# Fitting an antibody Fv to a Vibrio acetyltransferase

This site on a Vibrio GNAT-family acetyltransferase mixes exposed hydrophobic side chains with acids, arginines and amides, spread over helices and loops. A binder has to cover the greasy parts while offering partners to the polar groups it takes away from water.

Target sequence: MELVIPSMEQKSQFLDFYYDLADNDPDNADYYSLANESFSRYIKSLEDEEQGQNLRPQHVPCSHRWLCDSNSRIVGVIRIRHNISTPILEKFCGHIGYDIAPAYRNLGYATLMLGLGLKMASQLSIDSVLISADEDNFPSRKVIERNGGKLDTIVYSTEFESNIARYWIRT

Starting Fv: VH: EVQLVQSGGDLVQPGGSLRLSCAVSGFSFELFSMTWVRQAPGRGLEWVSLINGNGNTYYADSVKGRFTISRDNSKNTLYLQMNSLRVEDTAVYYCARLGIGKLFNNVMAYWGQGTLVTVSS VL: DIQMTQSPSALSASVGDRVTITCQASQDISFSVNWYQQKPGKAPKLLIYDFFKLHTGVPSRFSGGGSGTDFTFTISSLQPEDIATYYCHQDMRYPLTFGQGTKVELK

Folding the sequences together gives this model.
Amino acid sequence: MELVIPSMEQKSQFLDFYYDLADNDPDNADYYSLANESFSRYIKSLEDEEQGQNLRPQHVPCSHRWLCDSNSRIVGVIRIRHNISTPILEKFCGHIGYDIAPAYRNLGYATLMLGLGLKMASQLSIDSVLISADEDNFPSRKVIERNGGKLDTIVYSTEFESNIARYWIRT
Amino acid sequence: EVQLVQSGGDLVQPGGSLRLSCAVSGFSFELFSMTWVRQAPGRGLEWVSLINGNGNTYYADSVKGRFTISRDNSKNTLYLQMNSLRVEDTAVYYCARLGIGKLFNNVMAYWGQGTLVTVSS
Amino acid sequence: DIQMTQSPSALSASVGDRVTITCQASQDISFSVNWYQQKPGKAPKLLIYDFFKLHTGVPSRFSGGGSGTDFTFTISSLQPEDIATYYCHQDMRYPLTFGQGTKVELK
């Protein structure tokens, strides 16, 4: 298992990841729907975000990686925001977001992927990583805690219609 | 339910001043960027100004130096202070919240009802 | 500044017709195009965001697409309630800019 840089050569593998999400976890699939509409635009947008170029207003630079297994399947995706200088990032979303394809959940891949992502955050000079999960998302909270997450606070969000558990992880 | 309720539209003379208000509810106001868009009678939409959650402001060239966007997060209210008004500022003014659902982008997903500002002698 | 050149400025069509409106950006804006509908005396209403995504509650006869800097908005089968003015909008860079609008009327 390794984190790879998104590329055009992995189109079919990424679309398999997207279709698994769209069929089995559609609420989280929309984040990736541009890849299905125009894969080249999607890859360019990820490259631009990592370089801090052509950012939409109020967006921050963000590094994107895909977790690949030994069969070249994409089992998960992770994004590391270079800073959390916007109110929504600072309060709720934090530095790191990730998704595991439904077919590959509960196999320890989220814990592995977050560990690899924290090494990347350290390379970006992020000494303390903010990461969050819904209060009742016990699998995600366990993933964070297994990676050394320390609960900061639980805050209610009308925007997410849930209580958000906020964690800090030192890199 | 997201609601944006506007007030402050009036008839004013050229060179006059007016403050528009946009009272919001149904979301955590402090997290979202807010914008003003205007539409002169019989004309298209023109973006006027934007204030983000961090308080940074942006203006169209046509209003820069004359208009000031501001927000009071404790009152959930967006303002547009318009000074040195000109006849060409005559329009319906809309406030809007940027972002759709849980997505925080610059899409104008929620709009106020509009308020008419008329500048004439 | 990014200019959004919308065409046509007006069109007439019959109920059931396919309607296509185009919007050209003066520079690369990736996917950052949105489409609004406005009826007389009403605020604009978001239909399409990120050039292809349908806003919640918008009928599936509305769609968006694009190639390069040319973006399209399509009504697959025009209905009487679709009579309105339509605007494209870019949200990539300040100043945020709209196309000049396309008025859609019944033939």
């Amino acid at each position: 298992m390794e984190l790879v840089i998104p590329s055009m050569e992995q189109k079919s593998q990424f679309l398999d990841f997207y279709y698994d999400l769209a069929d089995n976890d559609p609420d989280n699939a929309d984040y990736y729907s541009l890849a299905n509409e125009s894969f080249s635009r999607y890859i360019k947008s990820l490259e631009d975000e990592e370089q801090g170029q052509n950012l939409r207003p109020q967006h921050v630079p963000c590094s994107h990686r895909w977790l690949c297994d030994s069969n070249s399947r994409i089992v998960g995706v992770i994004r590391i925001r270079h800073n959390i200088s916007t109110p929504i990032l600072e309060k709720f979303c934090g530095h790191i977001g990730y998704d595991i394809a439904p077919a590959y959940r509960n196999l320890g891949y989220a814990t592995l992927m977050l560990g690899l992502g924290l090494k990347m955050a350290s390379q970006l000079s992020i000494d303390s990583v903010l990461i969050s999960a819904d209060e009742d998302n016990f699998p995600s909270r366990k993933v964070i805690e297994r990676n050394g997450g320390k609960l900061d606070t639980i805050v209610y969000s009308t925007e997410f219609e849930s209580n958000i558990a906020r964690y800090w992880i030192r890199t | 339910e997201v609601q944006l309720v506007q007030s402050g539209g009036d008839l004013v003379q050229p060179g006059g001043s007016l403050r528009l208000s946009c009272a919001v509810s149904g979301f955590s106001f402090e997290l979202f960027s807010m914008t003003w868009v205007r539409q002169a009678p019989g004309r298209g939409l023109e973006w006027v100004s934007l204030i983000n959650g961090n308080g940074n402001t942006y203006y169209a060239d046509s209003v820069k130096g004359r208009f000031t966007i501001s927000r009071d997060n404790s009152k959930n209210t967006l303002y547009l202070q318009m000074n040195s008004l000109r006849v060409e500022d005559t329009a319906v003014y809309y406030c809007a919240r940027l972002g759709i659902g849980k997505l925080f982008n610059n899409v104008m997903a929620y709009w106020g009802q509009g308020t008419l500002v008329t500048v004439s002698s | 500044d990014i200019q959004m050149t919308q065409s046509p400025s007006a069109l007439s069509a019959s109920v059931g017709d396919r309607v296509t409106i185009t919007c050209q950006a003066s520079q690369d804006i990736s996917f950052s195009v949105n489409w609004y509908q406005q009826k007389p005396g009403k605020a604009p209403k978001l239909l399409i965001y990120d050039f292809f995504k349908l806003h919640t509650g918008v009928p599936s006869r509305f769609s968006g697409g694009g190639s390069g800097t040319d973006f399209t908005f399509t009504i697959s089968s025009l209905q009487p309630e679709d009579i309105a003015t339509y605007y494209c909008h870019q949200d990539m860079r300040y100043p945020l800019t709209f196309g000049q609008g396309t008025k859609v009327e019944l033939k």

All structures and binding outcomes here are computed predictions, not assay measurements. Binder residues are marked HC (heavy chain) or LC (light chain) and numbered sequentially along each chain; unmarked residues belong to the target.

## Trial 1: HC Ser28Lys

The HC Ser28Lys mutant shows sharply diminished predicted binding. In CDR-H1, the serine hydrogen-bonds to Thr158 and Glu159, also reaching the latter through its backbone. Lysine might seem a natural partner for glutamate, but no reliable pose emerges, suggesting that this spot suits a short hydrogen-bonding group.

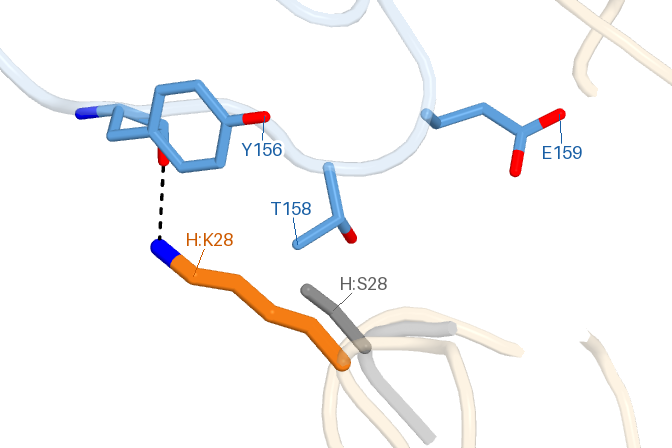
HC Ser28Lys near Tyr156, Thr158 and Glu159, with the old side chain gray, the new one orange and target residues blue. Each close-up shows one of several predicted models, with close polar atoms joined by dashes; the text goes by what most predictions agree on, which may be fewer bonds.

## Trial 2: HC Leu31Ile and Ser33Asn

These replacements leave predicted affinity about unchanged. HC Ile31 keeps the leucine's contacts with Pro87, Ile88, Phe92 and Glu159 and adds Lys91. HC Asn33 retains the hydrogen bond to Gln58 and packs against it, while HC Asn52 loses that packing. The chemistry changes little, and the starting design remains the running best.

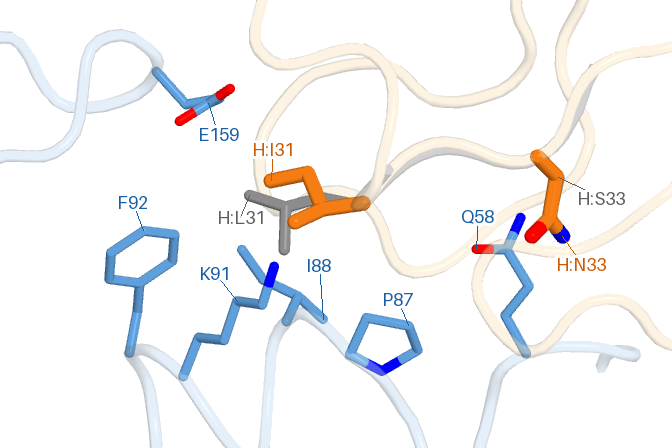
HC Leu31Ile and Ser33Asn with Gln58, Pro87, Ile88, Lys91, Phe92 and Glu159.

## Trial 3: HC Leu31Asp and LC Phe52Tyr

Against the running best, this variant is predicted to bind far more weakly. It cannot be placed with confidence. A carboxylate at HC 31 would face a hydrophobic patch and the like charge of Glu159, making it the likelier culprit. However, LC Phe52 lies against Ser33, Leu34 and Glu37, where the added hydroxyl could also interfere.

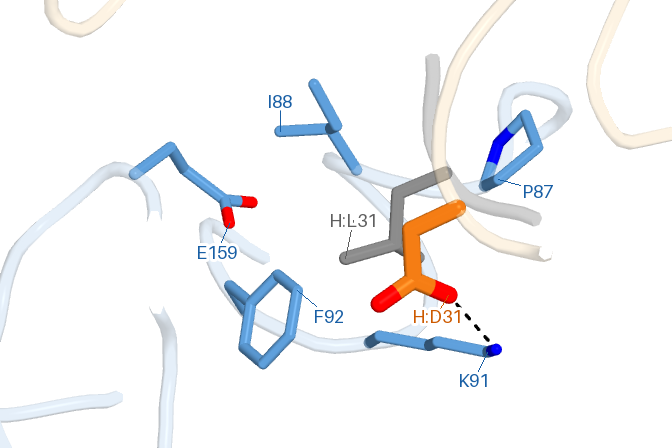
HC Leu31Asp with Pro87, Ile88, Lys91, Phe92 and Glu159.

## Trial 4: HC Gly53Pro and Leu98Val

With these replacements, predicted binding goes up. In CDR-H2, the glycine only grazes Pro87, whereas proline packs against it and may stiffen the loop. HC 98 has no steady target contact either way, but could influence CDR-H3, where HC Phe104 gains contact with Cys93. The credit cannot be divided, and both carry forward.

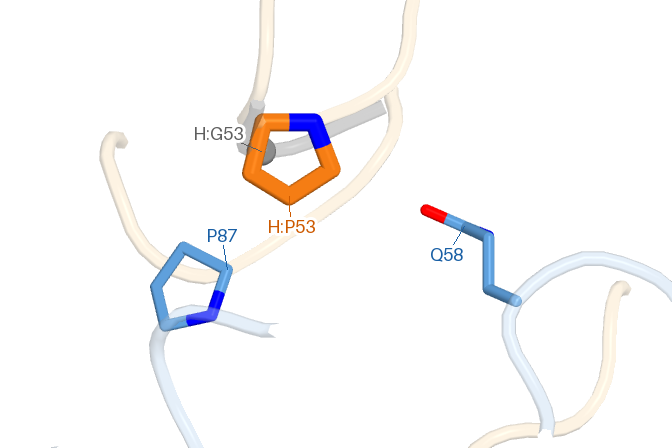
HC Gly53Pro with Gln58 and Pro87.

## Trial 5: LC Met92Gln

LC Met92Gln improves predicted affinity. Methionine in CDR-L3 simply rests on Asn54, while glutamine hydrogen-bonds to its backbone, plausibly a better match for an exposed loop. Elsewhere, HC Asn52 takes over from HC Ser33 in bonding to Gln58, and HC Phe104 loses packing on His59 and Leu89. This becomes the running best.

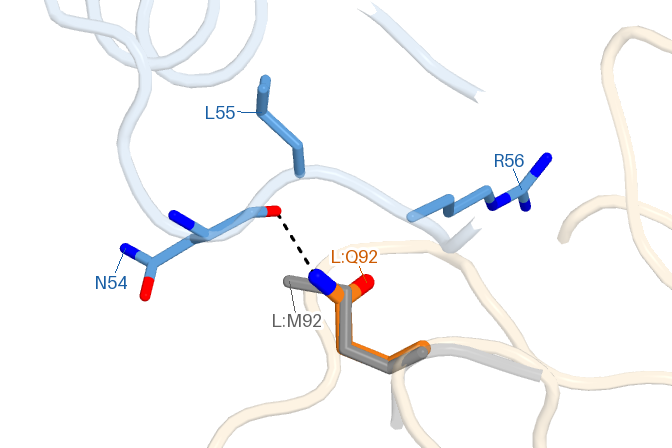
LC Met92Gln with Asn54, Leu55 and Arg56.

## Trial 6: HC Ser33Pro, HC Pro53Ala and LC Gln92Met

This mutant's predicted binding is greatly diminished. HC Pro33 packs on Gln58, which the serine now hardly reaches, and HC Ala53 still meets Pro87. LC Met92 gives up the backbone hydrogen bond to Asn54. That reversal probably contributes, but the contacts hardly explain so large a fall; moving prolines may also disturb the loops.

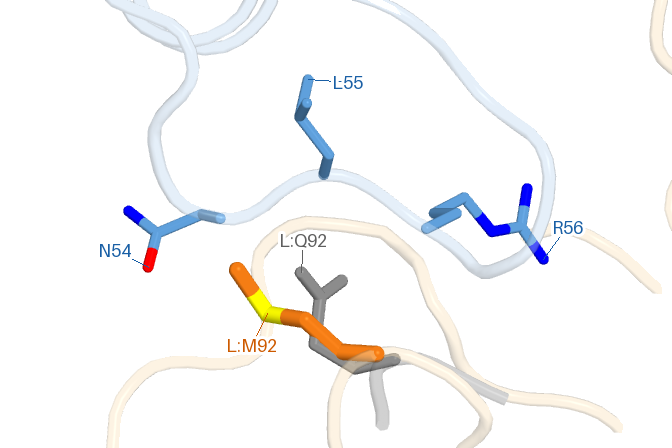
LC Gln92Met with Asn54, Leu55 and Arg56.

## Trial 7: HC Ser33Val, LC Phe31Tyr and LC Ser32Ala

Together, these raise predicted affinity. HC Val33 turns a marginal contact with Gln58 into packing. In CDR-L1, LC Tyr31 keeps Leu34 but leaves Arg56, and LC Ala32 forfeits the serine's hydrogen bond to that arginine. HC Ser28 also loses its bond to Thr158, and HC Asn52 its packing on Gln58. With so much lost, the contacts do not readily explain the gain. All three carry forward.

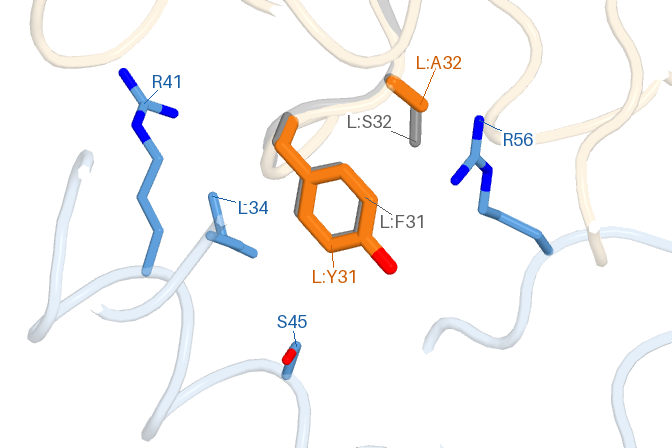
LC Phe31Tyr and Ser32Ala with Leu34, Arg41, Ser45 and Arg56.

## Trial 8: HC Phe104Trp and LC Arg93Met

The variant and the running best are predicted to bind about equally. HC Phe104 here packs among His59, Ile88, Leu89 and Cys93, its backbone bonded to His59; the bulkier tryptophan trades all this for packing on Arg81. LC 93 stays peripheral, brushing Pro57. Why the rearrangement costs so little is unclear, and neither replacement is kept.

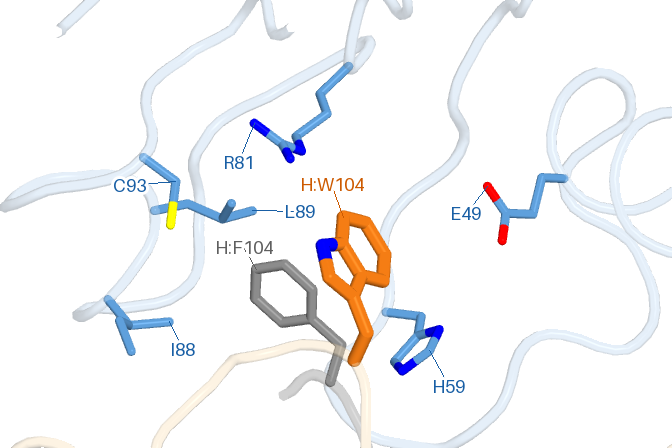
HC Phe104Trp with His59, Arg81, Ile88, Leu89 and Cys93.

## Trial 9: HC Leu103Ile and LC Leu96Phe

With this pair, predicted binding stays flat. HC 103 loses a faint contact with Asp30, while the larger LC Phe96 reaches Pro57, which the leucine did not steadily touch. Aromatic rings often pack well on proline, but there is no net benefit here, and the running best stands.

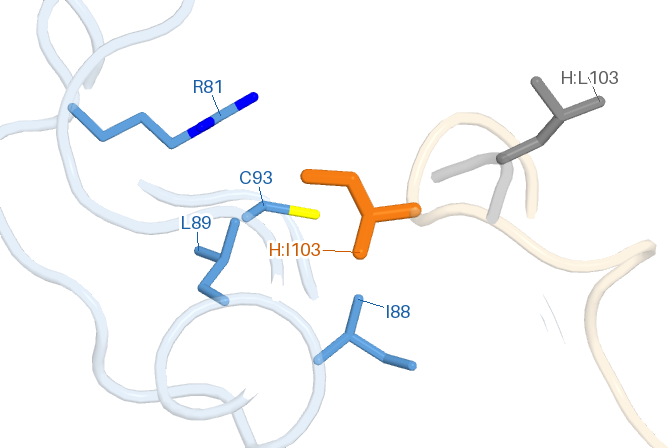
HC Leu103Ile, with the old binder laid onto the new pose, alongside Arg81, Ile88, Leu89 and Cys93.

## Trial 10: HC Phe32Tyr

Predicted affinity is maintained with HC Phe32Tyr. Either ring lies against Glu159, and the hydroxyl finds no new target partner, so the shared ring presumably does the work. The phenylalanine stays.

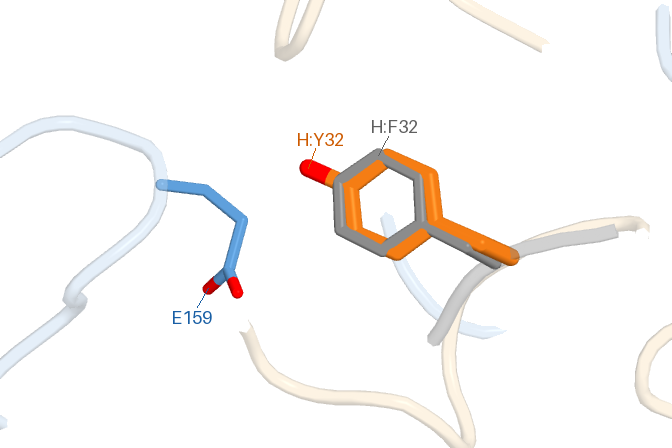
HC Phe32Tyr beside Glu159.

## Trial 11: HC Leu103Ile and Asn105Ser

This mutant preserves predicted binding. HC 103 skims Asp30 with either side chain. HC Asn105 lightly touches Arg56 and His59, and serine only Arg56. These CDR-H3 side chains appear to contribute little directly, and neither replacement is adopted.

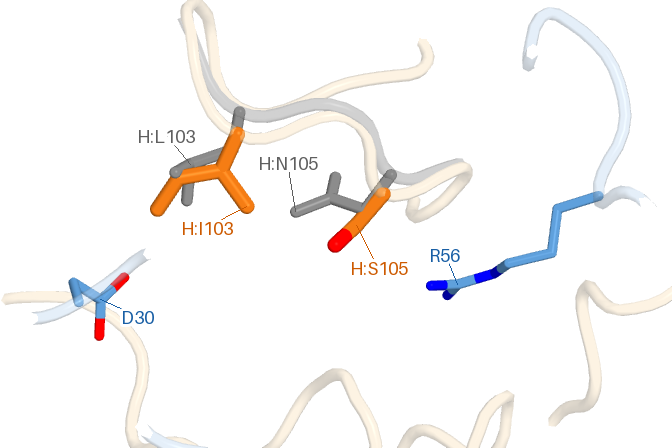
HC Asn105Ser and Leu103Ile with Asp30 and Arg56.

## Trial 12: LC Phe52Leu and Arg93Gln

These replacements lower predicted affinity sharply. In CDR-L2, LC Leu52 keeps Glu37 but loses Ser33 and Leu34. Arg41 loses its packing with LC Phe51 and its hydrogen bonds to the backbones of LC Ser30 and Gly68. A new salt bridge from LC Asp28 to Arg41 and packing of LC Lys53 on Asp30 do not compensate. Since LC 93 remains peripheral, the missing ring is the likelier cause.

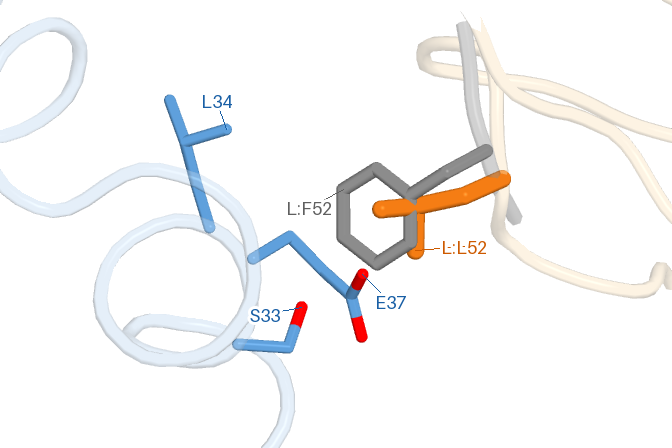
LC Phe52Leu with Ser33, Leu34 and Glu37.

## Trial 13: HC Phe32Gln, HC Phe104Leu and LC Asp91Asn

This variant is predicted to bind more weakly than the running best. HC Gln32 swaps packing on Glu159 for a hydrogen bond. HC Leu104 keeps the backbone bond to His59 but packs only on Ile88, and LC Asn91 reduces a salt bridge with Arg56 to a neutral hydrogen bond. HC Ser28 regains Thr158 but loses its backbone bond to Glu159, while HC Leu31 picks up Lys91. Any of the three replacements could be responsible.

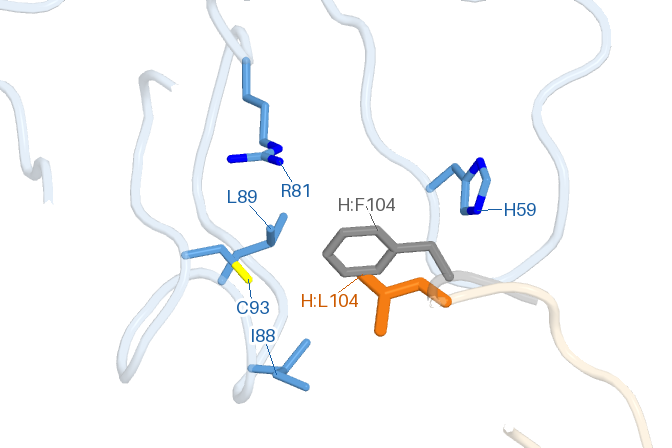
HC Phe104Leu with His59, Arg81, Ile88, Leu89 and Cys93.

## Trial 14: HC Val33Pro and Asn52Gly

Apply these two and predicted binding stays level. HC Pro33 packs on Gln58 as valine does, and HC 52 remains marginal. New hydrogen bonds, from HC Asn54 to the Ser85 backbone and from LC Tyr94 to Gln58, bring no net gain, so the running best stands. Proline at HC 33 is tolerated here, making it a weaker suspect in trial 6.

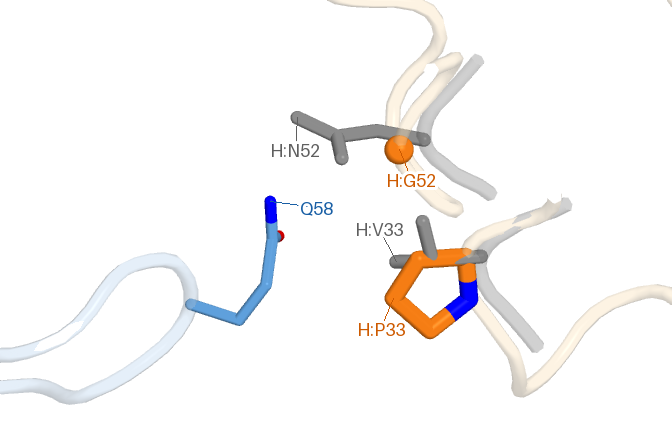
HC Val33Pro and Asn52Gly beside Gln58.

## Trial 15: HC Phe32Met and LC Ser30Ile

Predicted affinity worsens greatly with this pair. No dependable pose remains to inspect. Methionine removes the ring that lay on Glu159, and a branched isoleucine might crowd the spot where the LC 30 backbone binds Arg41. Their effects cannot be separated.

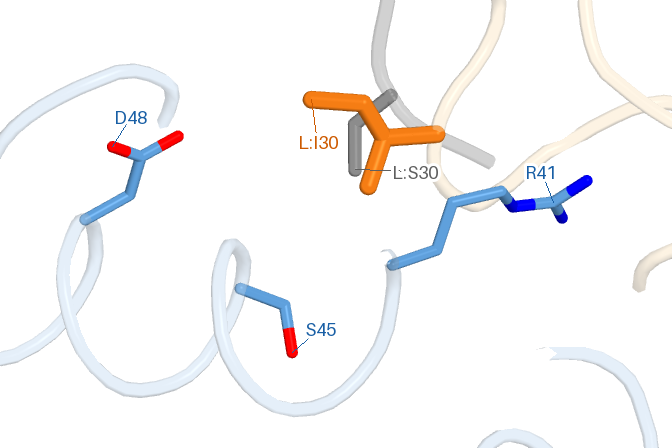
LC Ser30Ile with Arg41, Ser45 and Asp48.

## Trial 16: LC Phe51Asp

The LC Phe51Asp mutant shows much diminished predicted binding. The phenylalanine lies across Glu37 and Arg41, whereas aspartate makes no steady contact, perhaps being too short and repelled by Glu37. LC Ser67 now touches Arg41, but the backbone bonds from LC Ser30 and Gly68 disappear, as in trial 12. The ring probably helps hold that arginine in place.

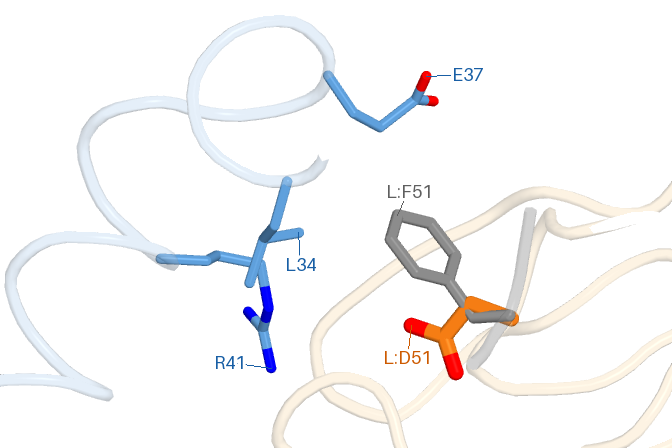
LC Phe51Asp with Leu34, Glu37 and Arg41.

## The final design

The overall best comes from trial 7 and carries HC Ser33Val, Gly53Pro and Leu98Val with LC Phe31Tyr, Ser32Ala and Met92Gln. It is predicted to bind far better than the start, with a confidently modelled interface.

Final Fv: VH: EVQLVQSGGDLVQPGGSLRLSCAVSGFSFELFVMTWVRQAPGRGLEWVSLINPNGNTYYADSVKGRFTISRDNSKNTLYLQMNSLRVEDTAVYYCARVGIGKLFNNVMAYWGQGTLVTVSS VL: DIQMTQSPSALSASVGDRVTITCQASQDISYAVNWYQQKPGKAPKLLIYDFFKLHTGVPSRFSGGGSGTDFTFTISSLQPEDIATYYCHQDQRYPLTFGQGTKVELK

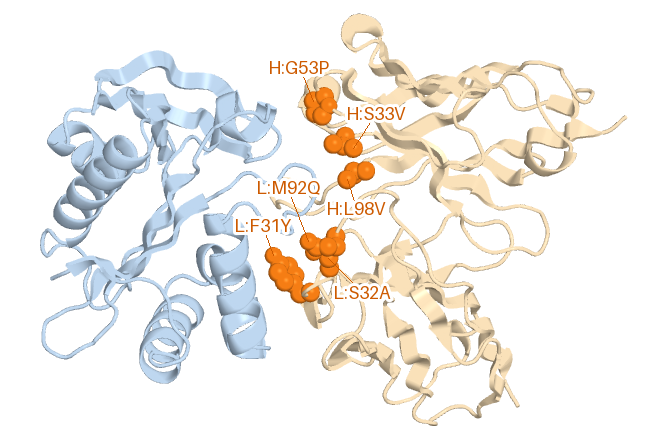
The whole final complex, with the target pale blue, the binder pale orange and side chains that differ from the start as orange spheres.

## What this target wants

Along the helical surface from Ser33 to Arg41, the predictions favor aromatic rings at LC 51 and 52, with the backbones of LC Ser30 and Gly68 holding Arg41 and LC Tyr31 covering Leu34. Salt bridges complete this side, from LC Lys53 to Asp30 and from LC Asp50 and Asp91 to Arg56, though none was tested alone. The Asn54 backbone is better served by glutamine than methionine at LC 92.

On the heavy chain, they favor serine at HC 28 and a ring at HC 32 against Glu159, and a compact nonpolar residue at HC 33 against Gln58. The patch from Pro87 to Cys93 suits leucine or isoleucine at HC 31, proline at HC 53 and a large aromatic at HC 104. Most of these preferences rest on combined replacements.

The clearest things to avoid are lysine at HC 28 and aspartate at LC 51, even though each has an opposite charge nearby. Less certainly, the predictions argue against charge at HC 31, bulk at LC 30, and losing the rings at LC 52 or HC 32.